Side-chain swaps in a minibinder against a bacterial SnoaL-like protein

The target is a bacterial SnoaL-like domain-containing protein.

Target sequence: MSQENIIMVGKIYAAFAMGDVQTVFASFAPEIEWQAAENSPAAKGSPYHGLDEVREGVFMLIGNEFPGLEMRLDELLDAGDKVVALGAYIGSRKSTGKPFLAQFAHIWTIAAGKVAKFQHYTDTYQFAETAKIADGRTCWRRHRRAEPINYWICTNRQAAYF

Starting binder sequence: SKEELYKLFKKFLKQLKKFLKEYKKAKAKGEPTDKFKEAAVRFIIIFAQLYKNSKGDKGFKKLYKEAKKIYKEII

The two are predicted to dock like this:
């Protein structure tokens, strides 16, 4: 039961990485409750109720402001009817060009084989800093394209040897 | 460099193909396959990112297509 929840949630992250948003939304219950991290980019419309609000308030925001967002998935923890995902966001804010590397915790509540609830926690200070224009222009040089890929490769080295 | 990433992609794809063979052995014996599914998720995330960063390079696209086929077979 719980192992199937781990795999189900893993498939959501895989679908997101593949750009398969349709499969991501197929995993959500029609009455999904989505709680954004306080002070995060999606916080103002939170909580979101149902698929249309999540699509418009969260996923359209990601697509418009954080194109190319990467999620480094470090752990999936079994907590019964919940799965806790630990990792980090890697990317840059489109409007300012400023980079981020922000830790997250995602809590997925599973009921009847669908995601019933999502709770987001992240490093909101990093996202607030990416909205600033003046002194942040030089920071993005430390988040080069090759660095995120190298980091992913190193983090997933053990999985690659199975 | 782009060439180094392409070689790395091919190396990981070779490892994924070897992993598929071990999955098939375990499945045929009726052994639990959950660890293979968890690993396949991690592999496909890496490949998707490598392909995305190639900006649609045809060589990377071909390798990514092979990787997706193996992922779907395990999942």
């Amino acid at each position: 039961m719980s192992q199937e929840n781990i795999i189900m949630v893993g498939k959501i992250y895989a679908a997101f990485a593949m750009g398969d948003v349709q499969t991501v939304f197929a995993s959500f219950a029609p009455e999904i409750e989505w709680q954004a991290a306080e002070n995060s980019p999606a916080a103002k419309g939170s909580p979101y109720h149902g698929l249309d609000e999540v699509r418009e308030g969260v996923f359209m925001l990601i697509g418009n402001e954080f194109p190319g967002l990467e999620m480094r998935l470090d752990e999936l923890l079994d907590a019964g009817d919940k799965v806790v995902a630990l990792g980090a966001y890697i990317g840059s804010r489109k409007s300012t060009g400023k980079p981020f590397l922000a830790q997250f915790a995602h809590i997925w509540t599973i009921a009847a084989g669908k995601v019933a609830k999502f709770q987001h926690y992240t490093d909101t200070y990093q996202f607030a800093e990416t909205a600033k224009i003046a002194d942040g222009r030089t920071c993005w040089r430390r988040h080069r394209r090759a660095e995120p890929i190298n980091y992913w490769i190193c983090t997933n080295r053990q999985a690659a040897y199975f | 460099s782009k060439e180094e990433l392409y070689k790395l992609f091919k190396k990981f794809l070779k490892q994924l193909k070897k992993f598929l063979k071990e999955y098939k052995k375990a499945k045929a014996k009726g052994e639990p396959t959950d660890k293979f599914k968890e690993a396949a998720v991690r592999f496909i995330i890496i490949f998707a990112q490598l392909y995305k960063n190639s900006k649609g390079d045809k060589g990377f696209k071909k390798l990514y297509k092979e990787a997706k086929k193996i992922y779907k077979e395990i999942i």

All structures and changes in binding described here come from computational prediction, and none has been measured at the bench.

The first variant carries Y71H in helix 3 of the binder, where the tyrosine rests against target A14 and M18. The swap is predicted to destabilize the complex severely. The binder can no longer be placed reliably, perhaps because the smaller, more polar histidine covers this nonpolar patch poorly.

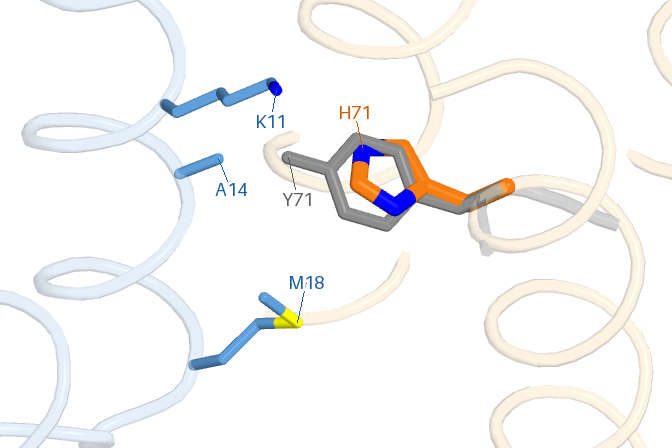
Y71H overlaid on the earlier pose near target K11, A14 and M18, with the old side chain gray, the new one orange and target residues blue. In every panel, a dashed line is a polar contact in that particular model; the text counts only contacts that most of the models share.

L50F changes a helix 2 leucine that has no regular contact with the target. Predicted affinity is much lower, and the binding mode becomes uncertain. The contacts offer no explanation, although a bulky ring could disturb the binder's own packing.

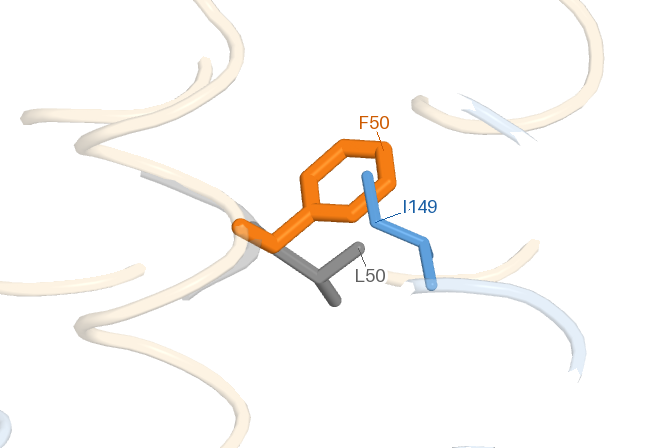
L50F overlaid on the earlier pose, with target I149.

In helix 1, L16M replaces another leucine that stays clear of the target. Predicted affinity is essentially unchanged, and the swap is not kept. The methionine also stays clear, and a new contact between binder V41 and target K11 brings no evident benefit.

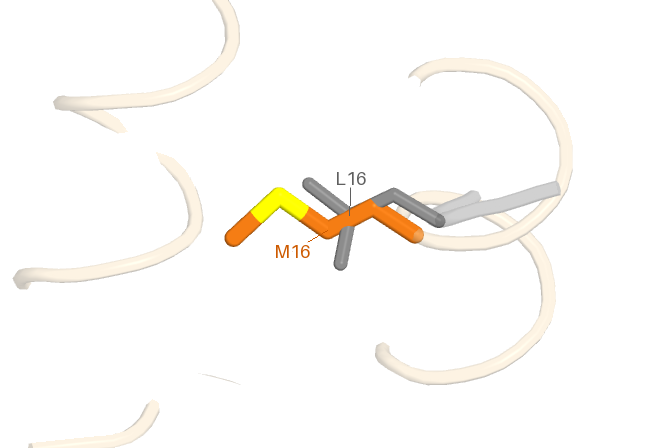
L16M, with no target residue close enough to be drawn.

Binder I44 in helix 2 lies against target A14 and M18, and the next variant carries I44W. A large destabilization is predicted, with no dependable arrangement of the two proteins. The indole ring is probably too large for a space where isoleucine already reaches the target helix.

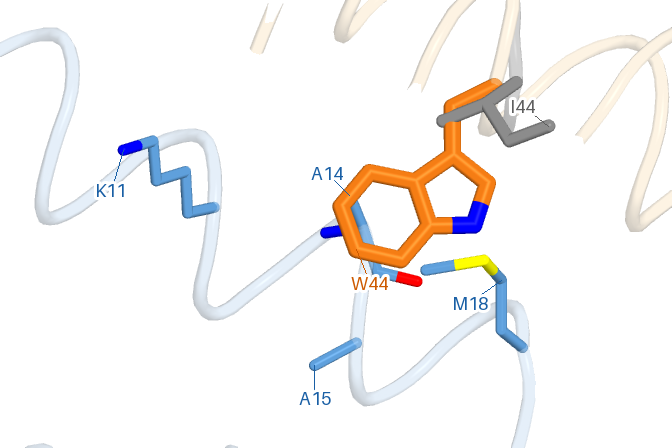
I44W overlaid on the earlier pose, with target K11, A14, A15 and M18.

R42M removes a helix 2 arginine that hydrogen-bonds to the backbone of target L73, in a strand. Predicted affinity falls sharply, and the binder's position is unresolved. Methionine is long and flexible but has no side-chain hydrogen-bond donor, so the lost link to the strand is a likely cause.

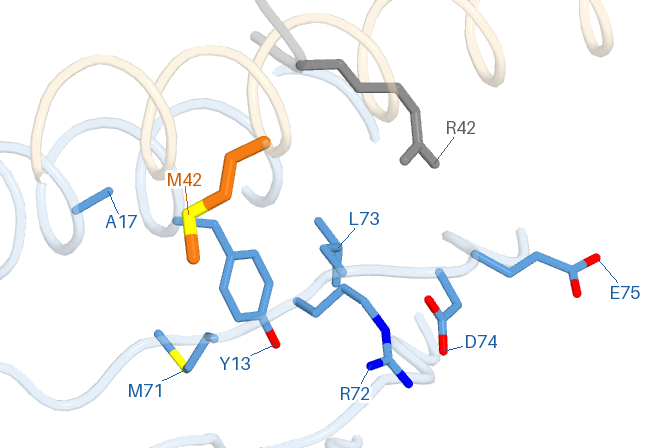
R42M with nearby target residues, including M71, R72, L73 and D74.

Y71L puts an aliphatic side chain in place of the binder tyrosine that meets target A14 and M18. This variant is predicted to destabilize the complex strongly and yields no trustworthy placement. Taken with the histidine result, it suggests that hydrophobicity or a ring alone is insufficient, and that tyrosine's size and shape matter, possibly also for the binder's fold.

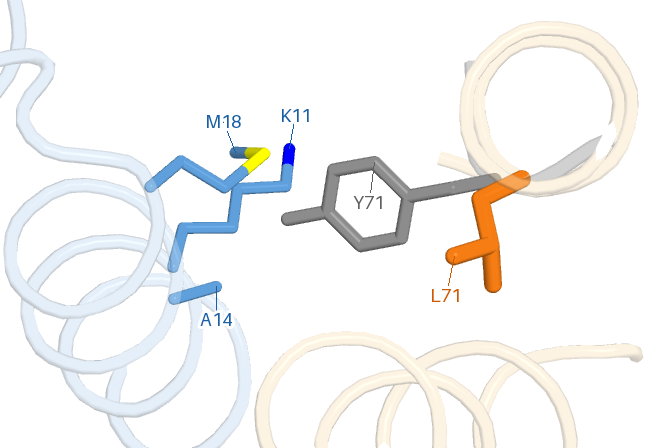
Y71L overlaid on the earlier pose, with target K11, A14 and M18.

Binder D34, early in helix 2, touches target Q3 and I7 and is swapped in D34I. The complex is predicted to be about as stable as before, so the working design remains the starting sequence. Isoleucine meets the same two residues, and removing the charge without reaching further appears to gain little.

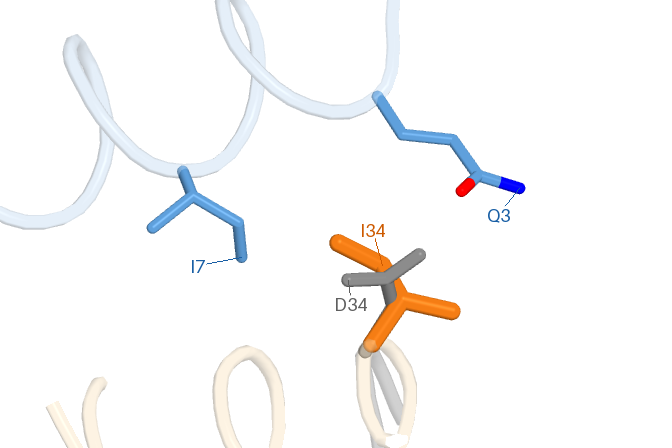
D34I with target Q3 and I7.

One turn along the helix, E38L replaces a glutamate that hydrogen-bonds to target Q3. The swap is predicted to stabilize the complex and enters the working design. Leucine gives up the hydrogen bond and settles against target I6 and I7. Covering these two isoleucines is plausibly worth more than a polar contact that competes with water.

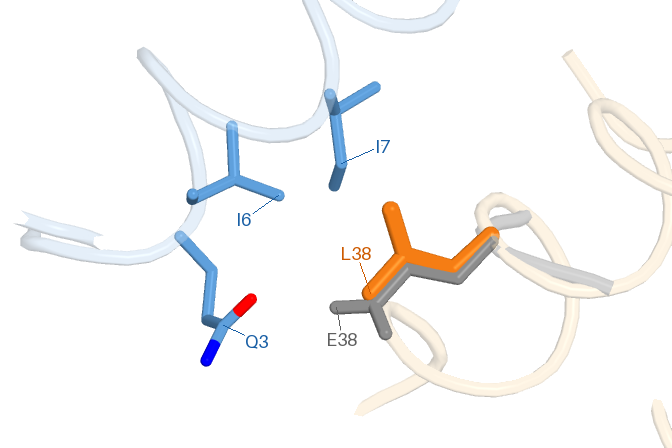
E38L with target Q3, I6 and I7.

V41I adds a methylene group to the helix 2 valine that sits over target G10. Predicted affinity is much higher, and the swap is carried forward. The isoleucine spans target I7, G10 and K11, while binder L38 loses touch with target I6. Glycine leaves a hollow in the target helix, which the slightly longer side chain probably fills better.

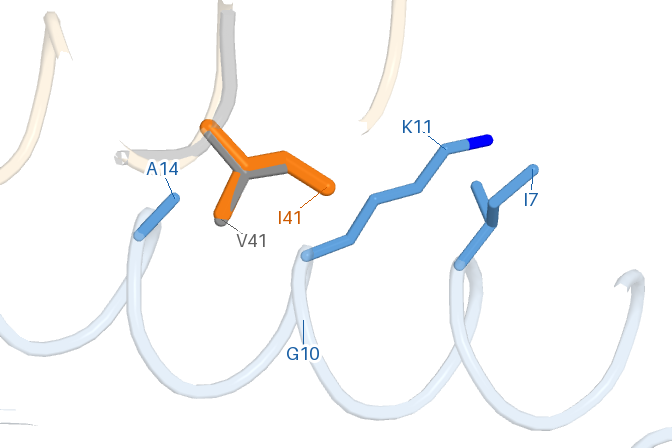
V41I with target I7, G10, K11 and A14.

The next variant combines R42Y and K68E. In the working design, binder R42 hydrogen-bonds to the backbone of both target L73 and D74, and binder K68 in helix 3 leans on target M18. Together the swaps are predicted to destabilize the complex, and neither is kept. Y42 only grazes target L73, while E68 still meets M18. Binder L38 regains target I6, and binder I44 loses target A14. The missing hydrogen bonds are a plausible cause, but the charge reversal may contribute.

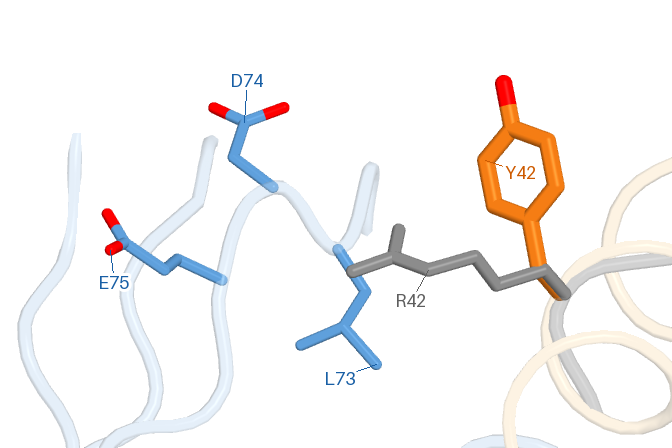
R42Y with target L73, D74 and E75.

R42I alone replaces the arginine that bonds to the backbone of target L73 and D74. Predicted affinity drops steeply. The isoleucine makes no lasting contact with the target, and the binder shifts position. All three replacements tried here lack arginine's guanidinium group, which suggests that its reach and hydrogen-bond donors hold the binder against the strand.

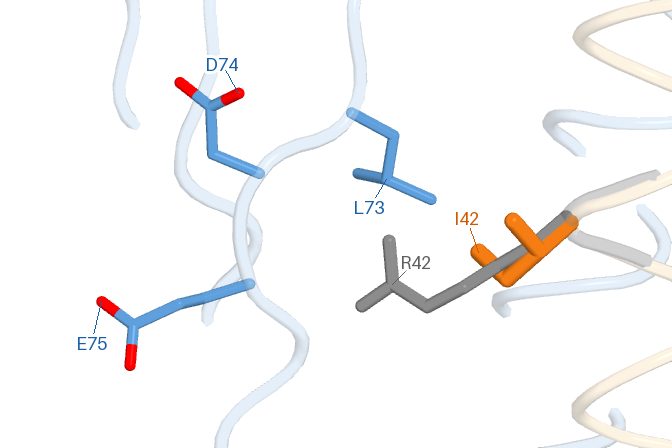
R42I with target L73, D74 and E75.

Q49I changes a helix 2 glutamine that, in the working design, lies against target E70 and hydrogen-bonds to the backbone of target M71. The variant has lower predicted affinity and is set aside. Isoleucine keeps the E70 contact but cannot form the hydrogen bond, and a branched nonpolar group probably suits this polar surface poorly.

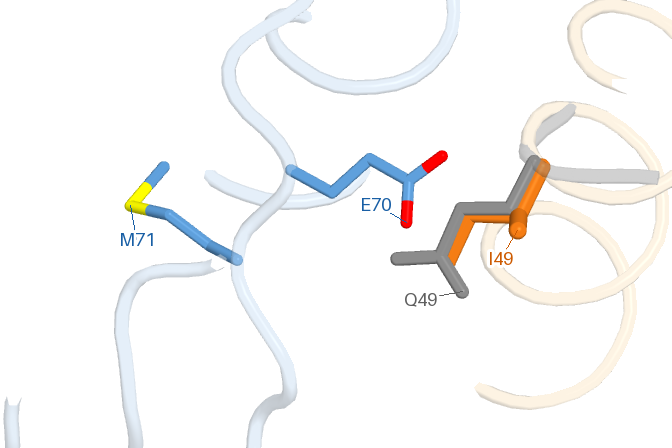
Q49I with target E70 and M71.

D34F and N53R are introduced together at opposite ends of helix 2. Binder D34 now touches only target I7, and binder N53 brushes target E70. The pair is predicted to stabilize the complex, and both swaps join the working design. F34 covers target Q3, I6 and I7, and R53 forms a salt bridge with target E70, while binder L38 loses its contact with I7. Broader nonpolar coverage and charge pairing could each help, and this variant does not separate them.

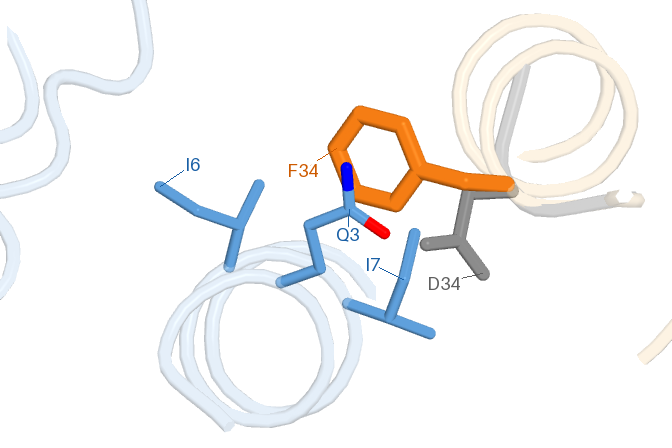
D34F with target Q3, I6 and I7, with the old binder overlaid on the new pose.

P32N alters a proline in the loop before helix 2 that does not normally reach the target. No appreciable change in stability is predicted, and the proline stays. The asparagine hydrogen-bonds to target Q3, but such a bond at the rim may offer little over bonding to water.

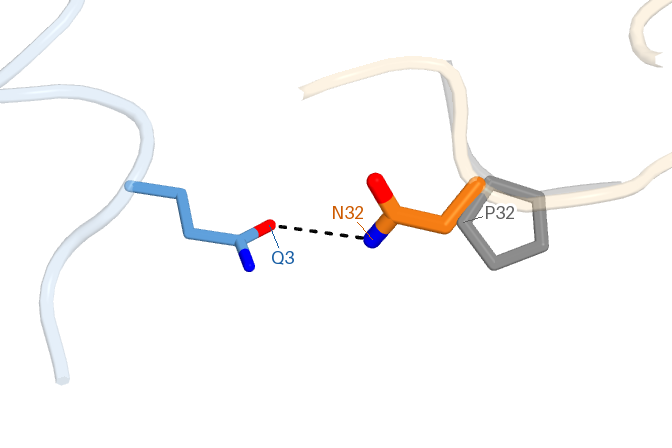
P32N with target Q3.

Binder L5 in helix 1 has no consistent target partner, and L5Y replaces it with an aromatic residue. Predicted affinity holds level, so the swap is not adopted. Tyrosine finds no consistent partner either, which likely explains the indifference.

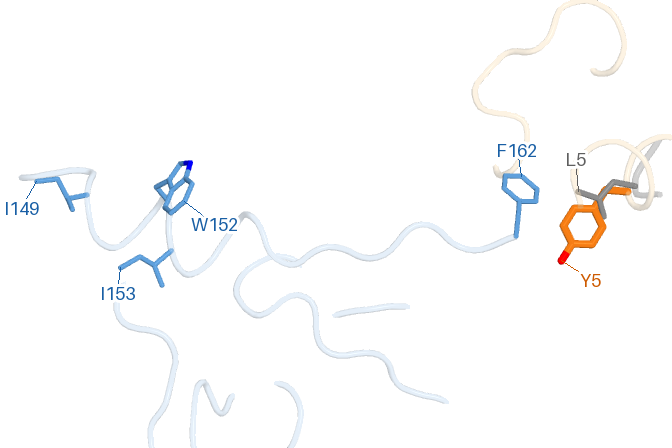
L5Y with target I149, W152, I153 and F162.

I75L changes the binder's C-terminal residue, which rests on target K11. The swap is predicted to neither stabilize nor destabilize the complex, and the working design stands. Leucine keeps the contact, suggesting that either isomer can lie along the nonpolar stem of the lysine.

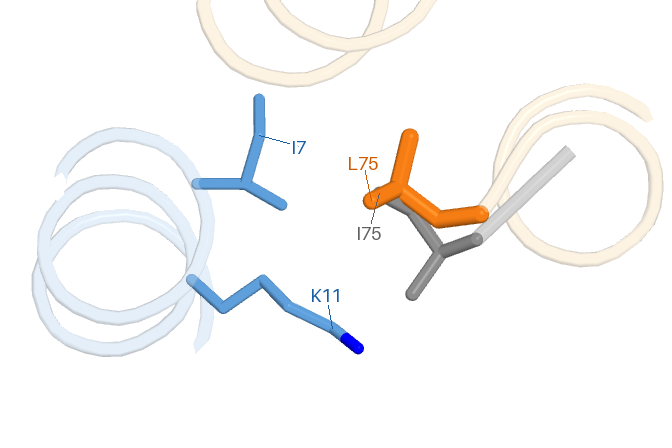
I75L with target I7 and K11.

Another variant pairs T33L, at a binder loop position without a regular target contact, with Q49N, which shortens the glutamine that meets target E70 and the M71 backbone. Predicted affinity is about the same, and neither swap is retained. L33 remains off the target, and N49 keeps the E70 contact but loses the hydrogen bond. Binder K52 now touches target A17 and bonds to the backbone of target L69, and binder R53 lies closer against E70. These contacts may compensate, or polarity at position 49 may matter more than the particular bond that both asparagine and isoleucine lose.

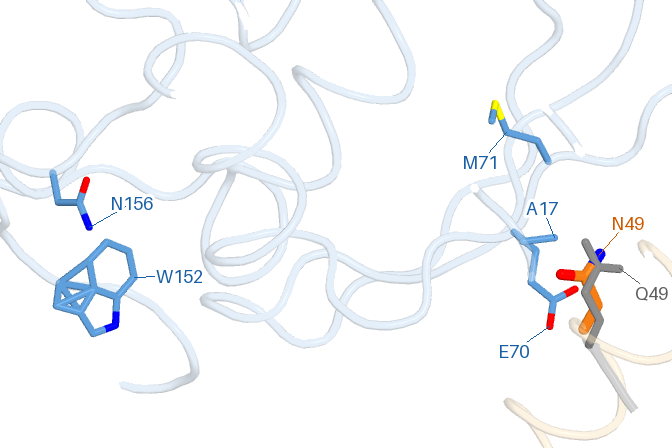
Q49N with nearby target residues, including A17, E70 and M71.

F34L trims the binder phenylalanine that covers target Q3, I6 and I7. Predicted stability hardly moves, and phenylalanine is retained. Leucine holds Q3 and I7 while binder L38 takes over the I6 contact, and binder I41 loses I7. The ring seems dispensable, perhaps because neighboring side chains can share this patch.

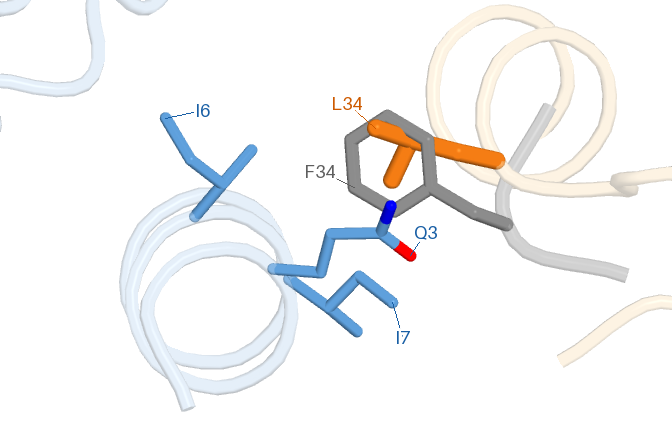
F34L with target Q3, I6 and I7.

I45E places a carboxylate in the middle of helix 2, where the isoleucine contacts target Y13, A14 and A17. It is predicted to destabilize the complex greatly, leaving no reliable binding mode. Burying a charge against this largely nonpolar surface would be costly and is the likely reason.

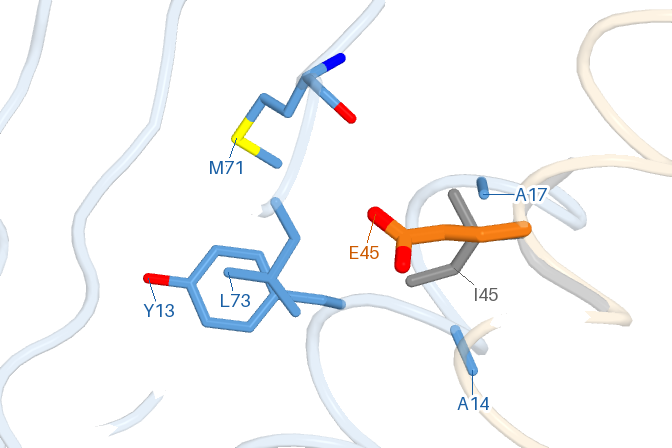
I45E overlaid on the earlier pose, with target Y13, A14, A17, M71 and L73.

The best design overall carries D34F, E38L, V41I and N53R. Its predicted affinity is much higher than that of the starting binder, and its interface is modelled with confidence.

Final binder sequence: SKEELYKLFKKFLKQLKKFLKEYKKAKAKGEPTFKFKLAAIRFIIIFAQLYKRSKGDKGFKKLYKEAKKIYKEII

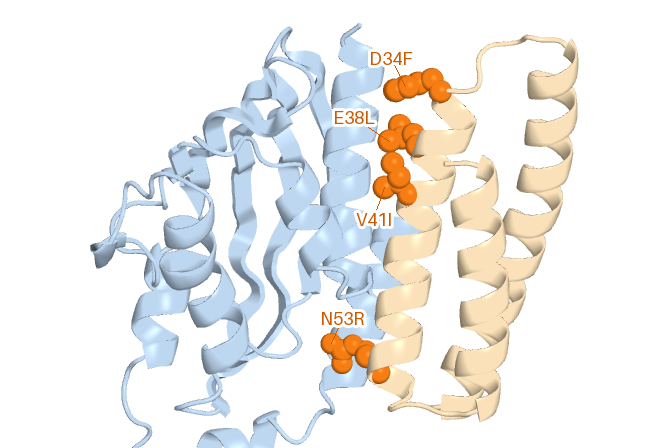
The final complex, with the target pale blue, the binder pale orange and side chains that differ from the start as orange spheres.

The predictions favor a closely fitted nonpolar face on binder helix 2, laid along the target helix from Q3 to M18. Binder I41 over target G10 gives the largest predicted gain from a single swap. Binder I44, I45 and A48 cover target Y13, A14, A17 and M18. Around target I6 and I7, phenylalanine and leucine serve equally at binder position 34, and leucine is preferred to glutamate at 38, although L38 has no persistent contact in the final model. Binder K37, K68 and I75 add contacts with target I7, M18 and K11, respectively.

Along the target strand, the predictions favor polar side chains: arginine at binder position 42 for the L73 and D74 backbone, and an amide at 49 beside E70. Binder R53 pairs with target E70, though its separate contribution is untested. Binder Y71 and L50 are best preserved even though neither is a persistent contact in the final complex. The predictions argue against a large ring at 44, a negative charge at 45, isoleucine at 49 and any loss of the arginine at 42.